The starting design is an antibody Fv modelled against a CbtA family toxin, part of a toxin-antitoxin system in Enterobacteriaceae.

Target: MKKQPVSPNRTLSCCLSPADVWHTLLAYLLEKHYGLTLSDTPFSGKGAIQAYIDAGISLTEALNSIVEKYDLVRTDQGNV

Starting design: VH: QVQLKQSDAELVKPGASVKISCKASGYTSTTNIIHWVKQKPEQGLDWIGYILISNDKIKYNEKFKDKVTLTADKSSSTASMHLNSLTSEDSAVYFCKRGYNDVHYWGQGTTLTVSS VL: DILMTQSHKFMSTSVGDRVSITCKASQDVYSGLAWYQQKPGRSPKVLIYSASSRHTGVPDRFTGSGSGTDFTLTISNVQSEDLTDYFCQQLYSTPETFGVGTKLELK

Each chain is numbered sequentially, and residues without a VH or VL label belong to the target. VH covers the stretch from Gly35 to Ser44: VH Asn32, Ile33 and Leu52 gather around Leu36, and VH Arg98 forms a salt bridge with Asp40. VH Ile33 and Tyr50 also rest on Tyr70, while VL CDR-L3 holds the neighbouring Lys69, partly through a salt bridge from VL Glu96.

All structures and effects described here are computed predictions, evaluated at the interface, and none is measured. Each candidate is built from and compared with the incumbent, the best design so far.

## Candidate 1: VH Tyr100Arg and Asn101Lys

Both mutations put positive charge in CDR-H3. VH Tyr100 lies against Asp40, Thr41 and Pro42 and hydrogen bonds to Tyr70 and the Ser39 backbone. VH Asn101 bonds to the backbone of Pro42 and Ser44.

The pair is predicted to destabilize the complex severely and is discarded. No reliable pose emerges. Long, charged side chains may fit this surface poorly, but neither mutation can be blamed individually.

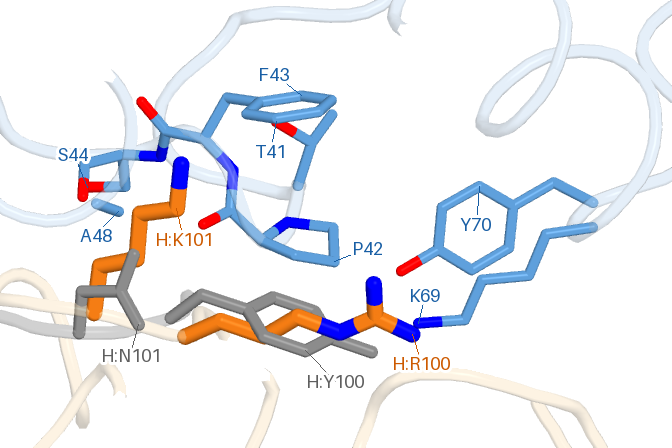
VH Tyr100Arg and Asn101Lys overlaid on the earlier pose near Thr41, Pro42, Ser44 and Tyr70, with old side chains gray, new ones orange and target residues blue. Throughout, dashed lines are the polar contacts of just the one model drawn; the text goes by what most predictions agree on, which may be fewer bonds.

## Candidate 2: VH Thr30Ala

VH Thr30, in CDR-H1, only grazes Thr37. Trimming it to alanine leaves predicted stability about level, and the incumbent stays. The backbones of VH Ala30 and VH Ile33 now bond to Thr37 and Asp40 respectively, but VH Arg98 loses its salt bridge. Gains and losses may cancel.

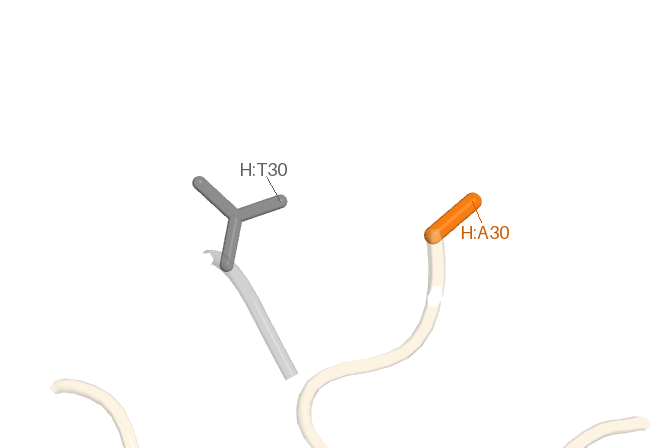
VH Thr30Ala, with the old binder overlaid on the new pose and no target residue near enough to draw.

## Candidate 3: VH His35Met

Flexible, nonpolar methionine replaces a CDR-H1 histidine that just reaches Tyr70. The computed effect is neutral, so the mutation is dropped. VH Met35 finds no lasting partner, though VH Thr31 gains a hydrogen bond to Thr37. The histidine's faint contact appears dispensable.

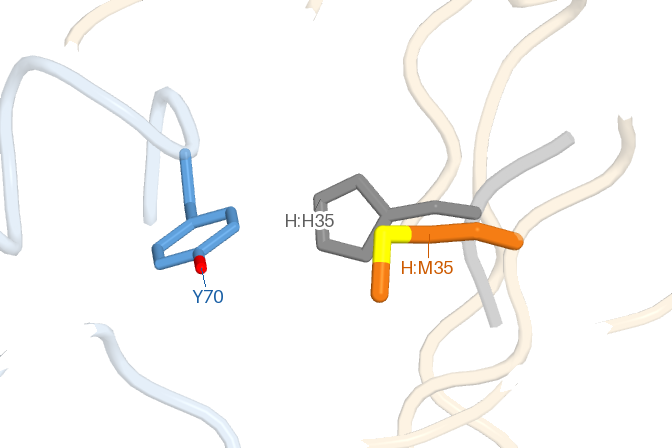
VH His35Met beside Tyr70.

## Candidate 4: VH Gly99Tyr and VL Leu91Asp

VH Gly99, in CDR-H3, and VL Leu91, in CDR-L3, make backbone hydrogen bonds to Asp40 and Lys69 respectively. One gains an aromatic ring, the other a negative charge.

Together they are predicted to stabilize the complex, and this candidate becomes the incumbent. VH Tyr99 packs against Thr41 and Pro42, while VL Asp91 also meets Pro42 and keeps the Lys69 bond. The pose shifts: VL Tyr30 reaches Ala55, and VH gives up bonds to Gly35 and Lys69. Aromatic rings pair well with proline, so better coverage of Pro42 is a plausible cause, although the credit cannot be divided between the mutations.

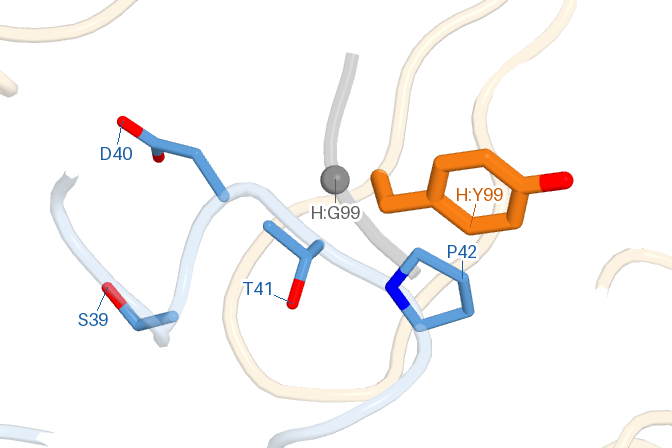
VH Gly99Tyr beside Ser39, Asp40, Thr41 and Pro42.

## Candidate 5: VL Gly32Ile

VL Gly32, in CDR-L1, has no side chain and no consistent target contact. Isoleucine here is predicted to stabilize the complex and is carried forward. It nestles against Pro42, Phe43 and Ala48, all nonpolar helical residues. It probably buries hydrophobic surface that glycine leaves uncovered, outweighing a lost bond between VH Asp102 and Gly45.

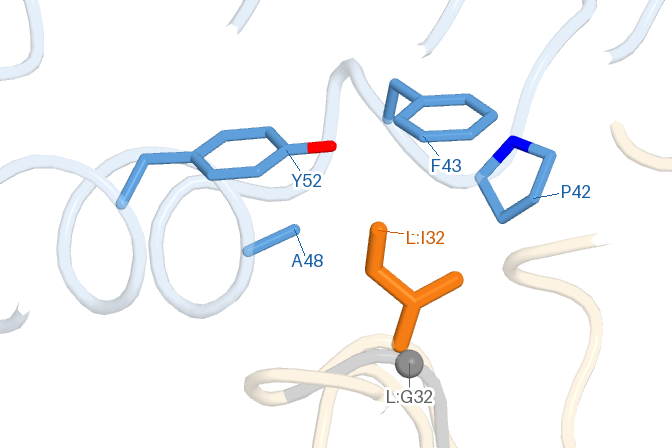
VL Gly32Ile among Pro42, Phe43, Ala48 and Tyr52.

## Candidate 6: VL Asp91Trp

This mutation places a bulky indole where VL Asp91 touches Pro42 and bonds through its backbone to Lys69. The prediction is a strongly destabilized complex, and aspartate stays.

VL Trp91 keeps both contacts and adds Thr41, but VL Ile32 loses Phe43 and Ala48, and VH Ser29 loses its bond to Asp40. The indole likely crowds the site, disturbing packing worth more than it adds.

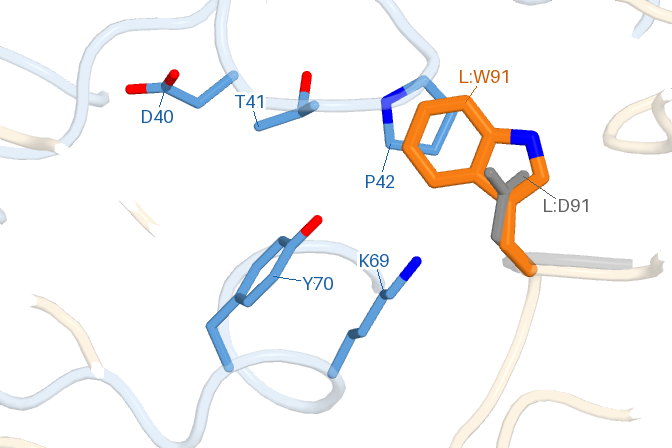
VL Asp91Trp near Thr41, Pro42, Lys69 and Tyr70.

## Candidate 7: VH Leu52Phe

In the current pose, VH Leu52 of CDR-H2 only brushes Leu36. Phenylalanine is predicted to stabilize the complex and joins the incumbent. Its ring packs against both Leu36 and Tyr70, apparently spanning a hydrophobic patch that leucine cannot cover. VH Thr31 also settles against Asp40, while VH Tyr50 loses a bond to the Lys69 backbone.

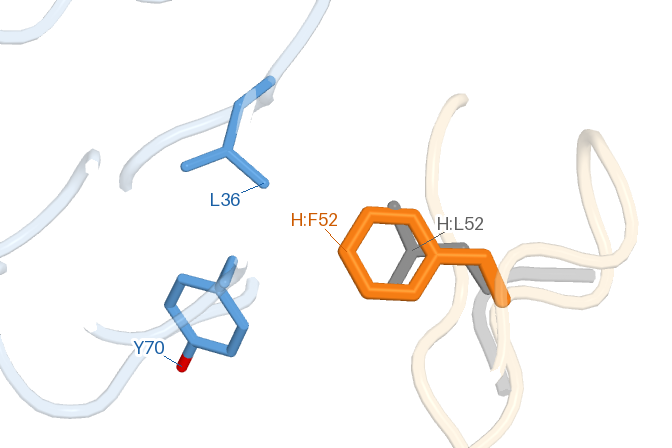
VH Leu52Phe with Leu36 and Tyr70.

## Candidate 8: VL Ser50Asp

VL Ser50, in CDR-L2, hydrogen bonds to the backbone of Lys46 in a target loop. Aspartate makes no appreciable difference to predicted stability and is not kept. It lies against Gly45 and Gly47 and bonds to the backbone of Gly47 and Ala48, while VL Tyr92 loses Ser65. The cost of stripping water from a carboxylate may offset the new bonds.

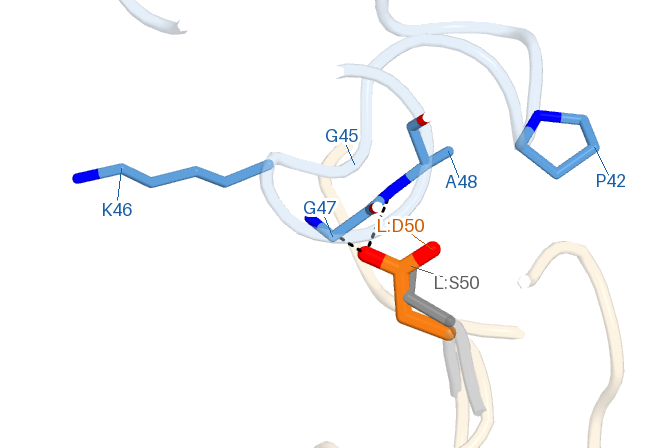
VL Ser50Asp beside Gly45, Lys46, Gly47 and Ala48.

## Candidate 9: VH Phe52Asn and Tyr100Ser

Small polar residues replace two aromatics. VH Phe52 covers Leu36 and Tyr70, whereas VH Tyr100 now only skims Ser39 and Asp40.

The combination is predicted to destabilize the complex and is set aside. VH Ser100 gains a hydrogen bond to Asp40, but VH Asn52 makes no stable contact. Lost hydrophobic packing is the likelier cause, though this pairing cannot establish it.

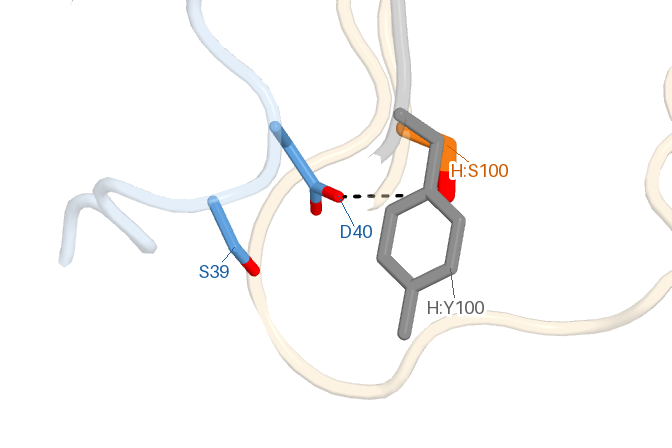
VH Tyr100Ser near Ser39 and Asp40.

## Candidate 10: VH Thr30Met

VH Thr30, still only grazing Thr37, receives a longer side chain. Predicted stability is essentially unchanged, and threonine remains. Methionine makes the same faint contact. Together with the alanine result, this suggests a peripheral position that is indifferent to size.

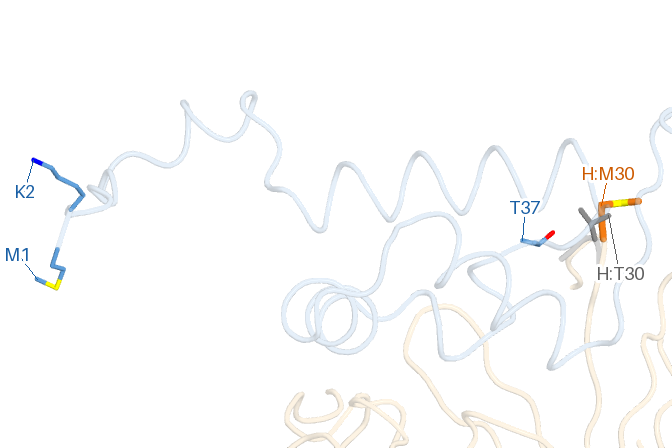
VH Thr30Met with Met1, Lys2 and Thr37.

## Candidate 11: VL Thr94Trp

Tryptophan replaces a CDR-L3 threonine that packs against Lys69. This is predicted to destabilize the complex sharply, so the incumbent stands. VL Trp94 hardly reaches Lys69, and the contacts of VH Thr31 with Asp40 and VL Tyr92 with Ser65 disappear. An indole can lie favorably along a lysine, but here it seems too large to do so without unsettling both chains.

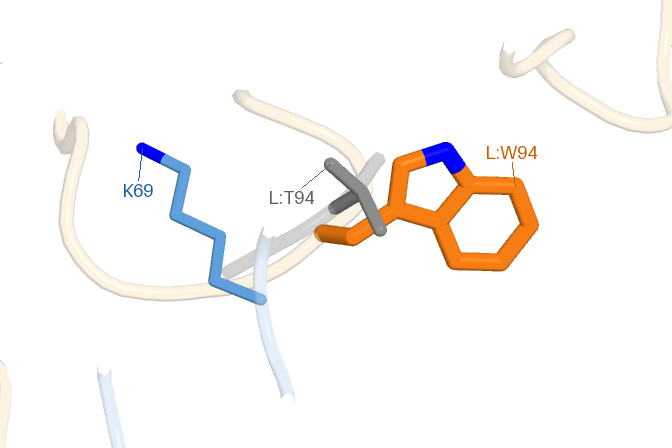
VL Thr94Trp beside Lys69.

## Candidate 12: VH Ser29Thr

VH Ser29, in CDR-H1, hydrogen bonds to Asp40, and threonine keeps the hydroxyl while adding a methyl. The complex is predicted to be about as stable as before, and serine is retained. VH Thr29 loses the bond and only brushes Asp40, suggesting that this bond contributes little.

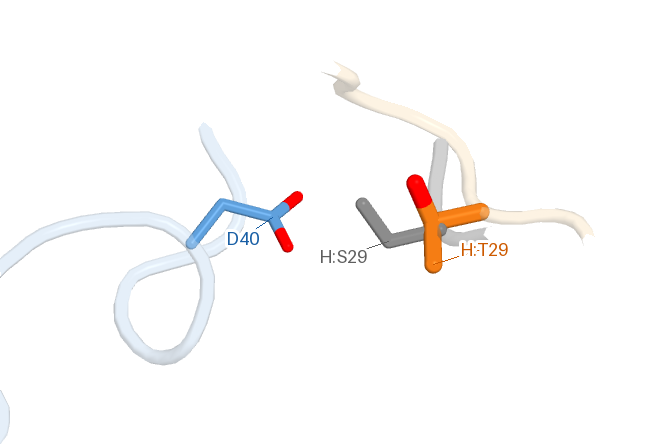
VH Ser29Thr near Asp40.

## Candidate 13: VH Asn32His

In the incumbent, VH Asn32 of CDR-H1 makes only glancing contact with Asp40. Histidine is predicted neither to stabilize nor to destabilize the complex and is not adopted. It is just as loosely engaged, so swapping amide for imidazole probably matters little to the target.

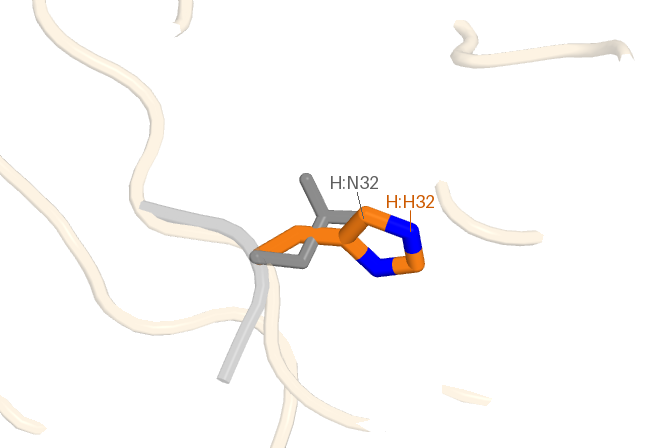
VH Asn32His, with no target residue near enough to draw.

## Candidate 14: VH Phe52Asp

A carboxylate replaces the ring that rests on Leu36 and Tyr70. Aspartate is predicted to destabilize the complex, and phenylalanine stays. VH Asp52 holds no target residue, VH Thr31 leaves Asp40, and a bond from VH Lys59 to the Lys69 backbone does not compensate. This single mutation supports the inference from asparagine that the patch needs a large nonpolar partner.

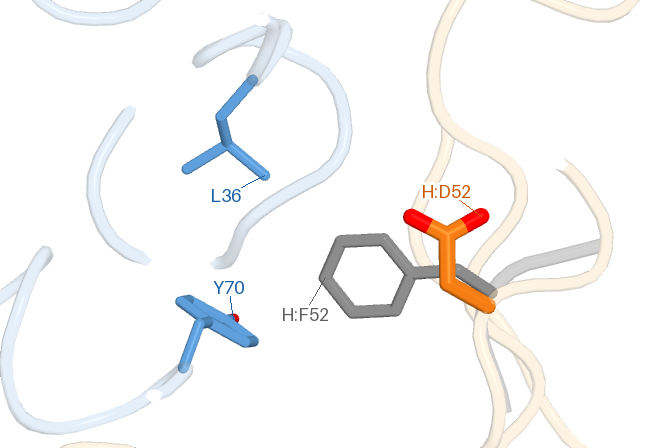
VH Phe52Asp with Leu36 and Tyr70.

## Candidate 15: VH Tyr100Phe

This mutation removes the hydroxyl from VH Tyr100, which lightly touches Ser39 and Asp40. The predicted effect is negligible, and the incumbent is kept. Phenylalanine makes the same light contacts. The hydroxyl bonds to Tyr70 in the starting pose but appears unnecessary in the shifted one.

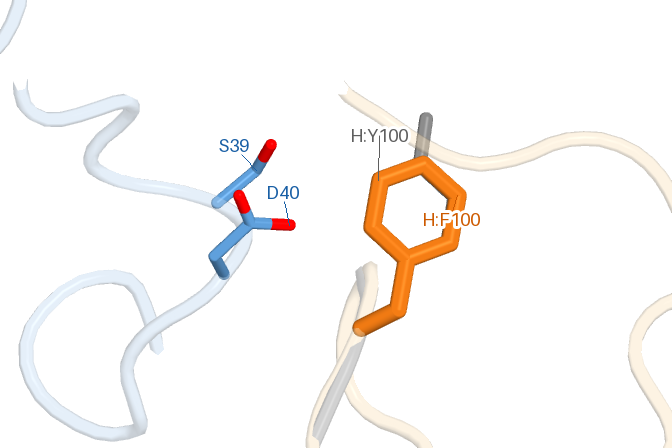
VH Tyr100Phe near Ser39 and Asp40.

## What the predictions favor

The best design is candidate 7, carrying VH Leu52Phe and Gly99Tyr with VL Gly32Ile and Leu91Asp. Its interface is confidently modelled, and its complex is predicted to be far more stable than the starting one.

Final design: VH: QVQLKQSDAELVKPGASVKISCKASGYTSTTNIIHWVKQKPEQGLDWIGYIFISNDKIKYNEKFKDKVTLTADKSSSTASMHLNSLTSEDSAVYFCKRYYNDVHYWGQGTTLTVSS VL: DILMTQSHKFMSTSVGDRVSITCKASQDVYSILAWYQQKPGRSPKVLIYSASSRHTGVPDRFTGSGSGTDFTLTISNVQSEDLTDYFCQQDYSTPETFGVGTKLELK

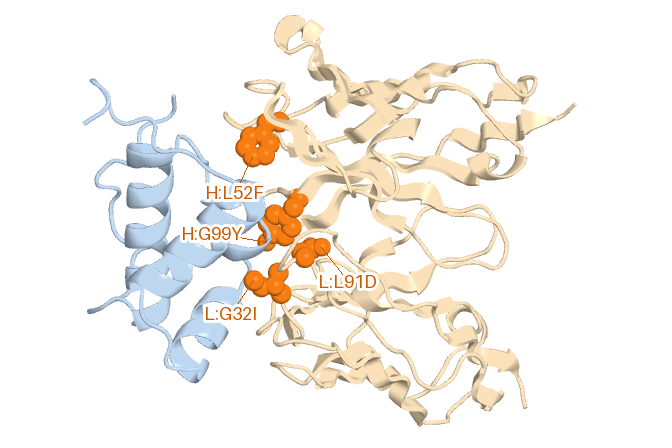
The whole final complex, with the target pale blue, the binder pale orange and side chains that differ from the start as orange spheres.

The predictions favor covering two nonpolar patches. Pro42, Phe43 and Ala48 suit a branched hydrophobic residue at VL 32, while Leu36 and Tyr70 suit an aromatic ring at VH 52. Tyrosine at VH 99 and aspartate at VL 91, favored as a pair, complete the packing around Pro42.

Around these patches, the modelled interface pairs Asp40 with VH Arg98, Lys69 with VL Glu96, and Asp71 with VH Lys59, although none of these binder residues is mutated to test its role. Substitutions at VH 29, 30, 32 and 35, aspartate at VL 50 and phenylalanine at VH 100 change little.

The predictions disfavor small polar residues at VH 52 and, in the starting design, paired positive charges at VH 100 and 101. They also disfavor tryptophan at VL 91 or 94, where compact side chains appear to fit best beside Lys69.